Target, a DUF4440 domain-containing protein from an unclassified Ensifer (possibly a single domain of it): MTLTAQNVLDTENARIKALVDKDIDQLEEILSPKLTYIHSNGHVDNKSQVIEKMRGGFRYAGLTRGKLHVEIYGNTAVMTGPMDVRFISANDPAETIQAMSAMVTQVWIQEENKPRMVAYQVAKTA

Starting binder, a 125-residue nanobody: QVQLQESGGGTVQPGGSLKLSCSAAPELTDGLSYMGWFRQAPGQEREFVAGIILSGGSTYYADSVKGRFTISRDNAMNAVYLQMNSVKAEDTAVYYCAAGAFEFFSPSSPFYDYWGQGTQVTVSS

Predicted starting complex, target first:
Amino acid sequence: MTLTAQNVLDTENARIKALVDKDIDQLEEILSPKLTYIHSNGHVDNKSQVIEKMRGGFRYAGLTRGKLHVEIYGNTAVMTGPMDVRFISANDPAETIQAMSAMVTQVWIQEENKPRMVAYQVAKTA
Amino acid sequence: QVQLQESGGGTVQPGGSLKLSCSAAPELTDGLSYMGWFRQAPGQEREFVAGIILSGGSTYYADSVKGRFTISRDNAMNAVYLQMNSVKAEDTAVYYCAAGAFEFFSPSSPFYDYWGQGTQVTVSS
């Protein structure tokens, strides 16, 4: 199976839906066991740490991507593009929305005939 | 490696006051987004008590402690304090300092990457 830009884009859409729906099983399928996840302040999570955070009490009030650029290098893809996040913590009766706008770099690899995200780095723009 | 160290635990009478302190290793100054306190009584799950966002100083409290407990911080030291006033028997627990590096504040324990060893608070007459 050849890694294509469309397959990577479809998998990113599935990742976003899984985050919004809190579909942990789908996230387990999309994330590489070798994942490096770099947060906007430089803190680094591995796959299990990312998954554990997704079990936490919160919801996305919005999670959108803008135009995504994908470049294919054999069995690897580099994806770049914007992200806007609206996040609500559990146990906040005011339901205060926390927000971030960012540019994101993601690296995808072909594993077991499907794209898996192996690296993620977010940089705040606002 | 992050090191969080609690102090100030002990025994206090109902209606009394106690102040807990938590210090973070100096190397942590640019890696944390929020700090907070959790507690765990015997046979109970660990629960959120209070938190503070390090940029801007916004504070959050569990309903069970609102109006009685105050979280504060020393920006220069990456230290947080929990002032416990009007304590009740149900406040008896091991209190843990915790810190998180996630982009957003959350009172949920998976969002805390660093944890102290805990300090016992006992409310008894």

The site spanned target strands bearing His39, His43, Asp45, Phe58, Val85, Phe87 and Gln98 to Met100, a helical stretch from Glu52 to Met54, and loops around Asn41 and Gly56. The nanobody's CDR3 made most of the contacts, while CDR1 reached target Asn41. Numbering is sequential along each chain and follows no antibody scheme. Every structure and binding outcome here was computed, and none was measured. Each trial made substitutions in the template, the best binder up to that point, and was compared with it.

The predicted consequence of P110K/D113N was greatly weakened binding. In CDR3, Pro110 had rested against target Glu52 and Gly56, and Asp113 had formed a salt bridge with target Lys53. The variant had no reliable pose. Removing an acid and adding a lysine near Lys53 may have been electrostatically costly, but the two effects could not be separated.

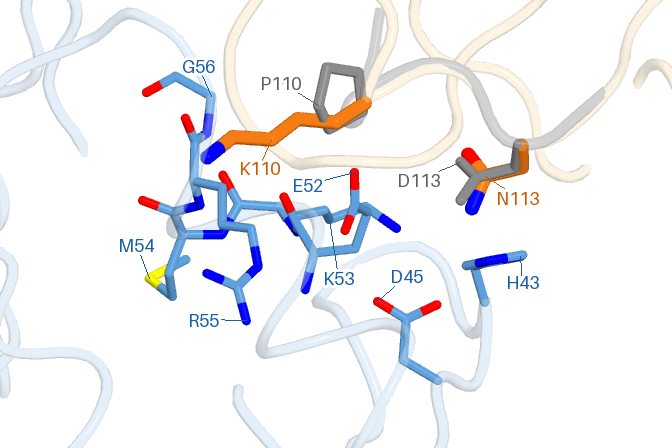
P110K/D113N laid onto the template's pose near target Glu52, Lys53 and Gly56, with old side chains gray, new ones orange and target residues blue. Dashes in these pictures mark polar contacts in a single prediction; only those that persist from model to model count as bonds in the text.

I'd call S33N/Y34F a loser by a wide margin for predicted binding. In CDR1, Ser33 had hydrogen-bonded to target Asn41, while Tyr34 had no consistent target contact. The variant could not be placed with confidence, and the old contacts did not reveal which substitution was responsible.

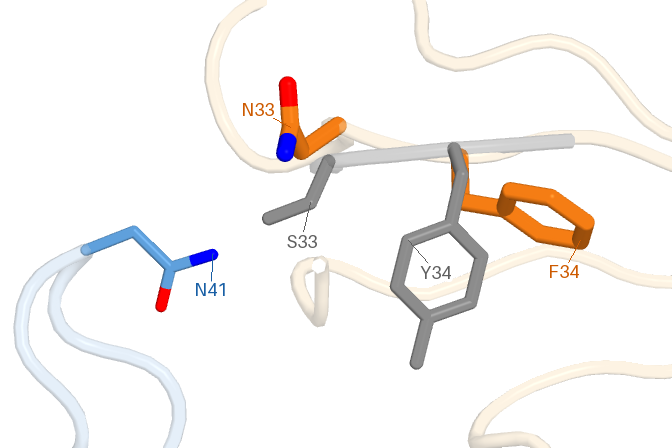
S33N/Y34F laid onto the template's pose beside target Asn41.

For S106N/Y114H, predicted binding was much lower. In CDR3, Ser106 had only grazed target Gly57 and Ser89, and Tyr114 had packed against target His43. No dependable pose emerged. The smaller histidine may have covered His43 less well, or asparagine may have disturbed the loop.

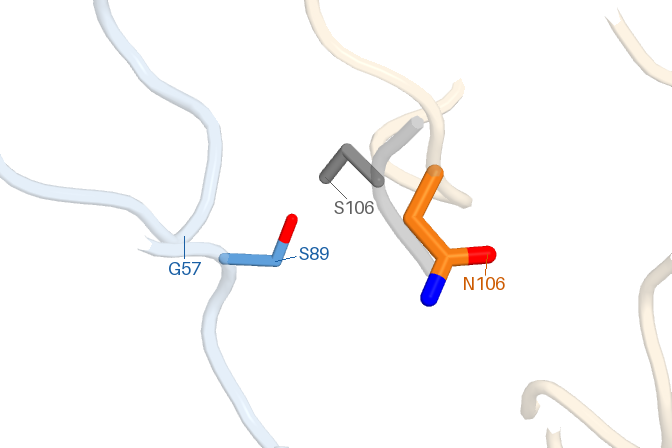
S106N laid onto the template's pose near target Gly57 and Ser89.

With P110N, the complex was predicted to form more readily. Proline had offered only packing against target Glu52 and Gly56. Asparagine kept the Glu52 contact and hydrogen-bonded to the backbone of Glu52, Lys53 and Gly56, although binder Phe111 lost its contact with Gly56. A short amide probably suited the exposed backbone at the end of this helix, where proline had no hydrogen to donate. The P110N variant became the template.

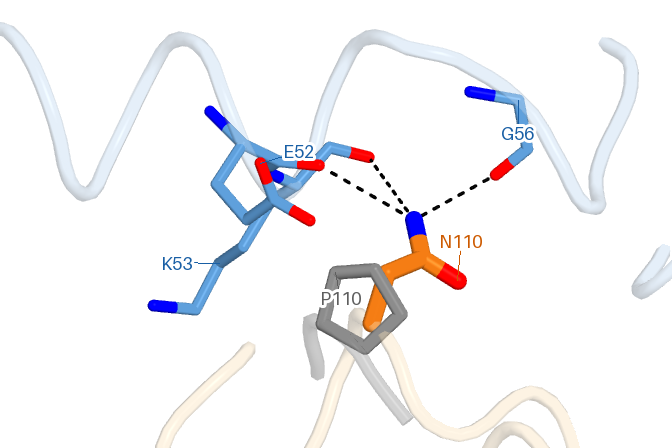
P110N with target Glu52, Lys53 and Gly56.

For this binder, S108Y/D113E was predicted to hinder binding severely, and the template stayed as it was. Ser108 in CDR3 had lightly brushed target Gly57, and Asp113 had paired with target Lys53 while lying near the like-charged Asp45. The variant's placement was uncertain. Glutamate preserved the charge, so its extra length or the bulk of tyrosine may have been the problem.

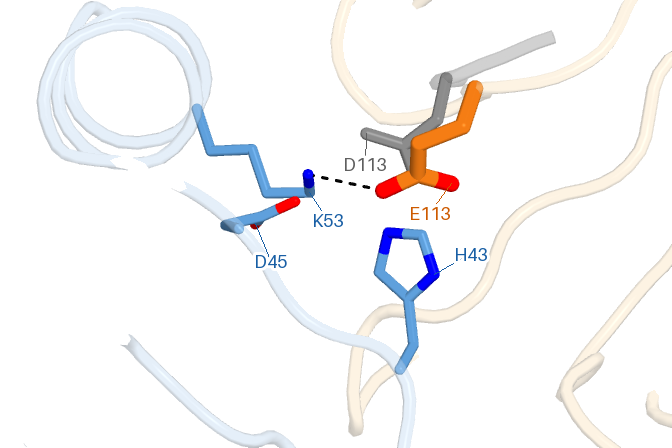
D113E with target His43, Asp45 and Lys53.

As a result of E103T/F104D, much predicted affinity was lost. In CDR3, Glu103 had hydrogen-bonded to target His39 and the Ser40 backbone and packed against His39 and Met100. Phe104 had covered target Val85, Phe87, Gln98, Ala99 and Met100. No trustworthy pose remained. Threonine probably lacked glutamate's reach, and aspartate would have put a charge on a largely nonpolar patch.

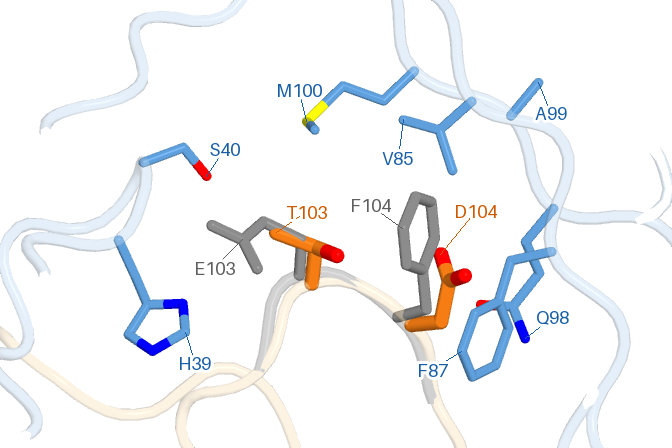
E103T/F104D laid onto the template's pose near target His39, Ser40, Val85, Phe87 and Met100.

The computed consequence of F105Y was sharply weakened binding. Phe105 in CDR3 had hydrogen-bonded to target Gln98 through its backbone, which tyrosine could also do in principle. Yet the added hydroxyl alone left the variant without a reliable pose, a result the contacts did not explain.

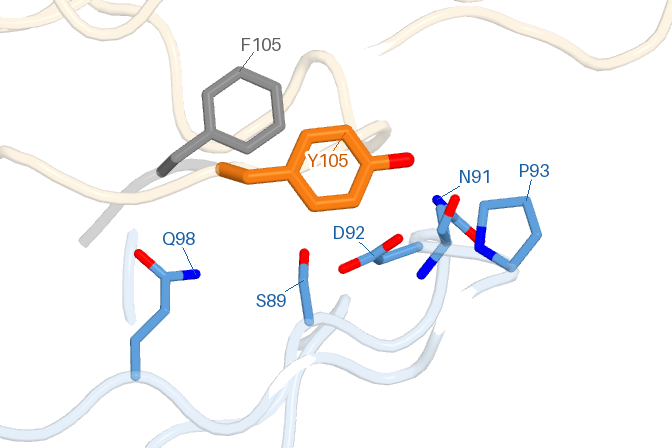
F105Y laid onto the template's pose near target Ser89, Asp92 and Gln98.

I'd call A101K/F102W a heavy loser for predicted binding. In CDR3, Ala101 had sat against target His43, and Phe102 had nestled among target His39, Lys53, Met54 and Phe87. The variant found no convincing placement. Both substitutions added bulk, so crowding was a plausible cause.

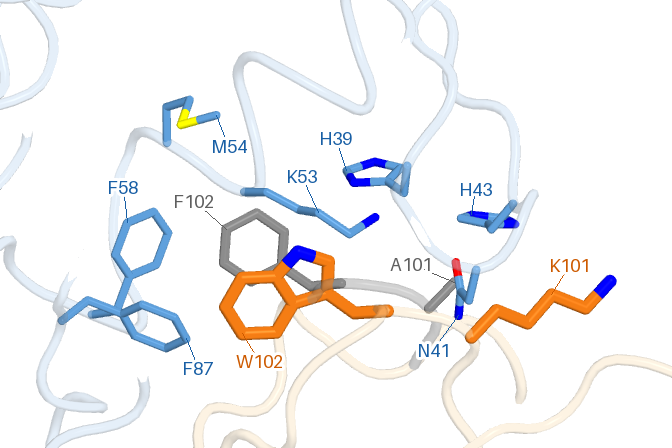
A101K/F102W with target His39, His43, Lys53, Met54 and Phe87.

For L32I, predicted binding was higher, and the substitution entered the template. Both leucine and isoleucine at this CDR1 position only skimmed target Asn41, so the contacts did not account for the gain. Isoleucine branches closer to the backbone and may have favored a useful loop shape.

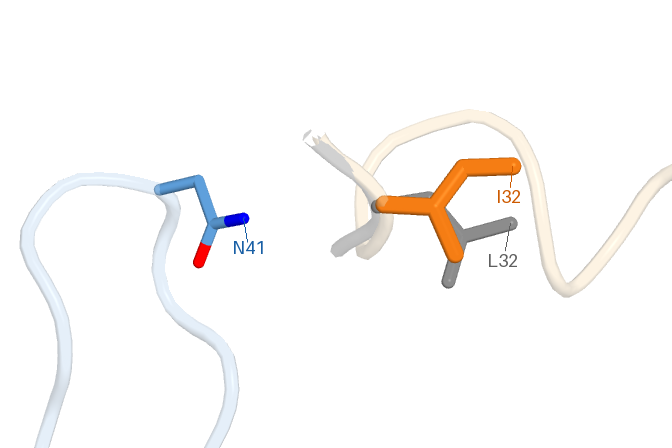
L32I beside target Asn41.

With D30R/G31L, the complex was expected to form more readily. In CDR1, Arg30 remained as marginal to target Asn41 as Asp30 had been. Gly31 had by then only grazed target Asn41 and His43, whereas Leu31 made a backbone hydrogen bond to Asn41 and packed against Gly42 and His43. The added nonpolar surface offered a likely explanation, though the charge reversal at position 30 could also have contributed. Both substitutions were carried forward.

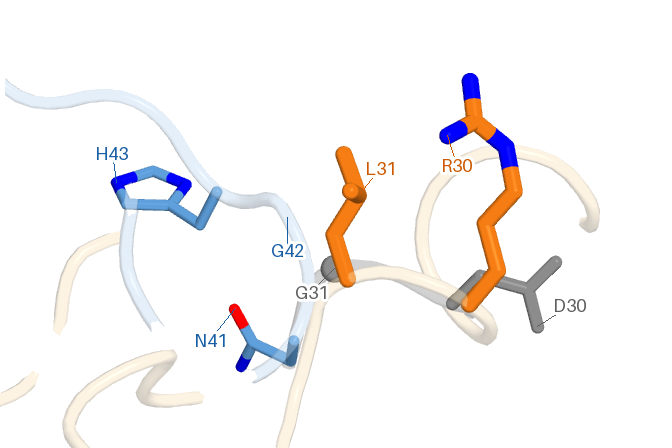
D30R/G31L with target Asn41, Gly42 and His43.

For this binder, E103V/F104I was predicted to hinder binding greatly, and it was not kept. Valine could not reproduce Glu103's hydrogen bonds to target His39 and Ser40. Isoleucine was nonpolar but lacked the broad ring that Phe104 had laid against target Val85, Phe87 and Met100. With no dependable pose for the variant, hydrophobicity alone appeared insufficient for this pair of positions.

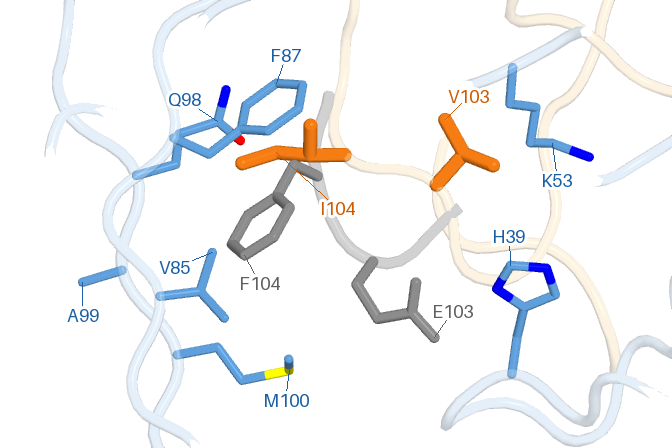
E103V/F104I laid onto the template's pose near target His39, Val85, Phe87 and Met100.

As a result of A101E, predicted affinity fell steeply. Ala101 had packed against target His43 and hydrogen-bonded to target Asn41 through its backbone. The variant could not be placed reliably. Together with the earlier lysine variant, this suggested little room for a long, charged side chain of either sign.

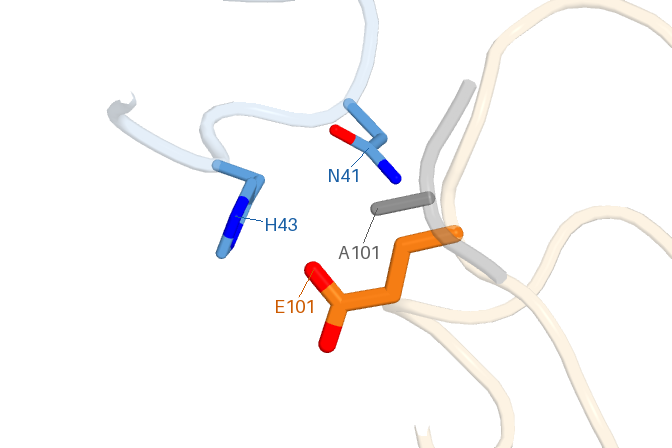
A101E with target Asn41 and His43.

The predicted consequence of F102E/D113T was far weaker binding. Phe102 had filled the space among target His39, Lys53, Met54 and Phe87, while Asp113 had touched target His43 and paired with Lys53. No credible pose resulted. Glutamate probably replaced the ring's packing poorly, and threonine could not form the salt bridge.

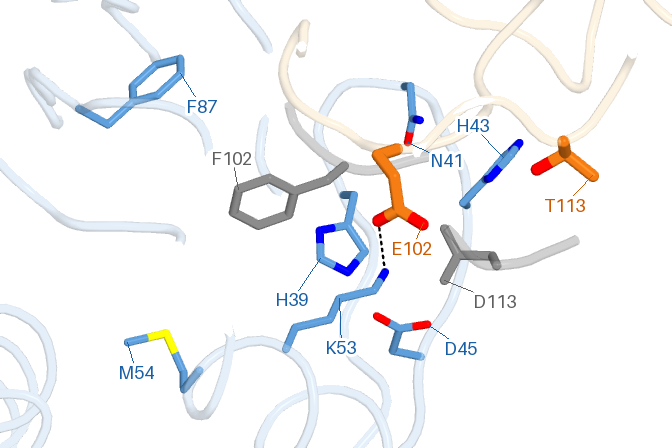
F102E/D113T with target His39, His43, Lys53, Met54 and Phe87.

I'd call F104Y a loser for predicted binding, and by a large margin. Tyrosine retained phenylalanine's contacts with target Val85, Phe87, Gln98 and Met100 but lost Ala99, while binder Ser106 gained a hydrogen bond to the target Gly57 backbone. These modest shifts did not fully explain the drop. The hydroxyl may have been hard to accommodate on this nonpolar patch.

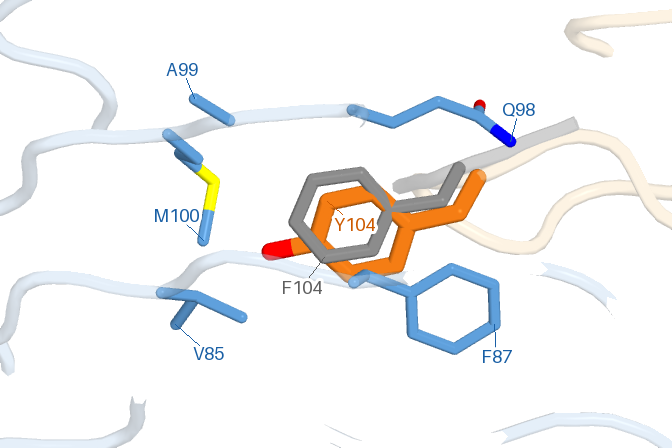
F104Y with target Val85, Phe87, Gln98, Ala99 and Met100.

For T29I/S33N, computed binding was higher, and the pair joined the template. Position 29 in CDR1 had no consistent target contact before or after, and Asn33 hydrogen-bonded to target Asn41 as serine had. The backbone hydrogen bonds from binder Leu31 and Ala101 to Asn41 disappeared, one from Ile32 appeared, and binder Asp113 gained a hydrogen bond to target His43. This suggested a resettling of the loops, though neither substitution could be credited alone. The earlier drop with S33N might therefore have reflected Y34F or the different template.

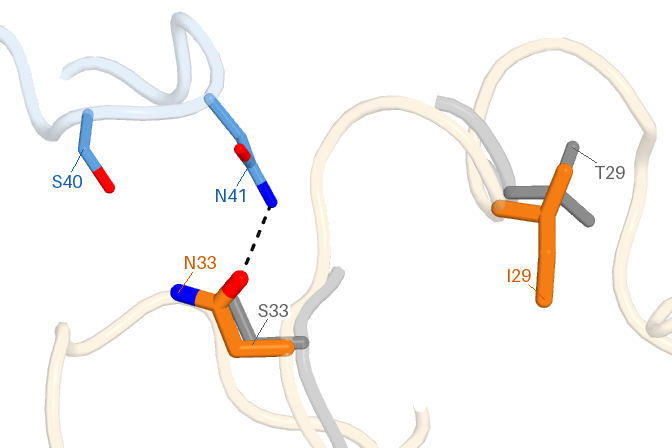
T29I/S33N with target Ser40 and Asn41.

With F111W/D113S, the complex was predicted to form much less readily, so the template was unchanged. Phe111 in CDR3 had packed against target Lys53, Gly57, Phe58 and Phe87, and Asp113 had engaged both His43 and Lys53. The variant's pose was unreliable. Tryptophan may have been too large, and serine lacked the charge to pair with Lys53.

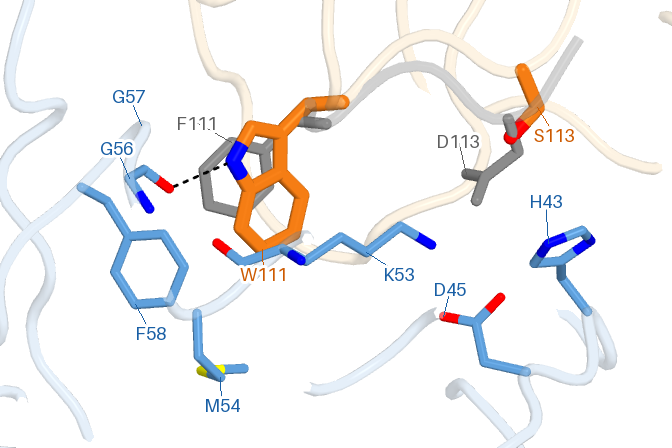
F111W/D113S with target His43, Lys53, Gly57 and Phe58.

For this binder, R30Q/D113N was predicted to hinder binding strongly. Gln30, like arginine, only brushed target Asn41. Asn113 still packed against target His43 but lost the hydrogen bond to it and the salt bridge to Lys53. In CDR1, the backbone bond to Asn41 moved from Ile32 to Leu31, which lost contact with target Gly42. The acid's partners probably mattered more than relief from repulsion by target Asp45, although R30Q may have shared the blame.

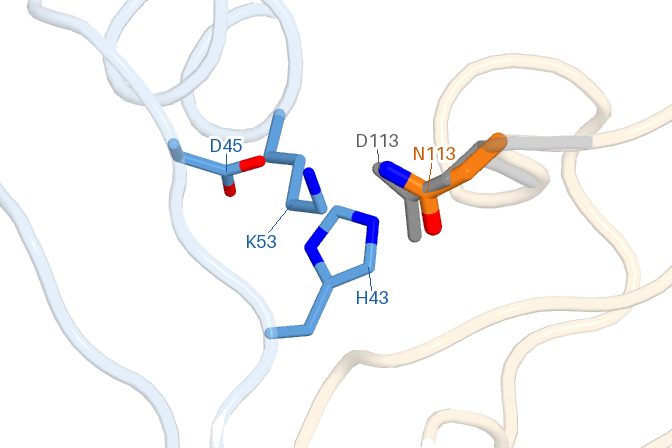
D113N with target His43, Asp45 and Lys53.

As a result of F111D, a great deal of predicted affinity was lost. Phe111 had lain against target Lys53, Gly57, Phe58 and Phe87, and the variant had no secure pose. Although aspartate might have paired with Lys53, the position appeared to need nonpolar surface against the target's aromatic rings.

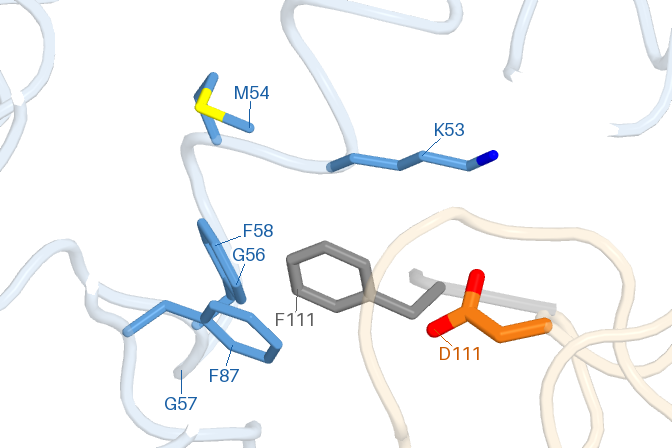
F111D with target Lys53, Gly57, Phe58 and Phe87.

The best design overall carried T29I/D30R/G31L/L32I/S33N/P110N. It had a confidently modelled interface and was predicted to bind far better than the starting nanobody.

Final binder: QVQLQESGGGTVQPGGSLKLSCSAAPELIRLINYMGWFRQAPGQEREFVAGIILSGGSTYYADSVKGRFTISRDNAMNAVYLQMNSVKAEDTAVYYCAAGAFEFFSPSSNFYDYWGQGTQVTVSS

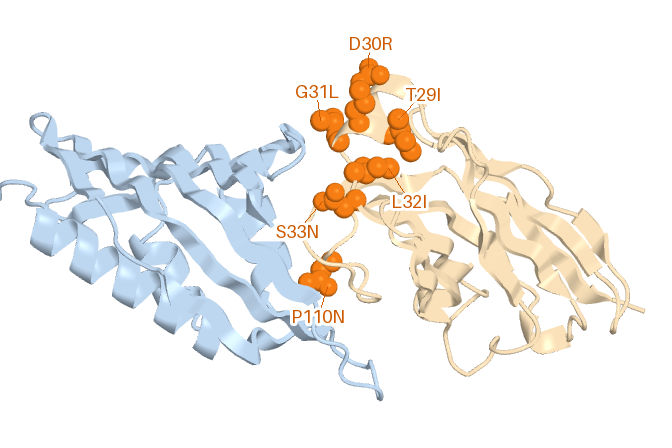
The whole final complex, with the target pale blue, the binder pale orange and side chains that differ from the start as orange spheres.

The predictions favored a binder that kept its CDR3 core, with phenylalanines at 102, 104 and 111 gathered around target Phe87 and another at 105, whose backbone bonded to target Ser89 and Gln98. They also favored a small Ala101 and an aromatic Tyr114 against target His43, Glu103 reaching target His39 and Ser40, and Asp113 linking target His43 and Lys53. The evidence for 102, 103, 113 and 114 came only from paired substitutions.

The predicted gains lay around that core. Asparagine at 110 suited the target backbone at Glu52, Lys53 and Gly56. In CDR1, the favored combination placed Leu31 against target Gly42 and His43, with the Ile32 backbone and Asn33 bonding to Asn41. The predictions argued against long, charged side chains at 101, acids or extra bulk in place of the core phenylalanines, loss of the aspartate at 113, and even an added hydroxyl at 104 or 105.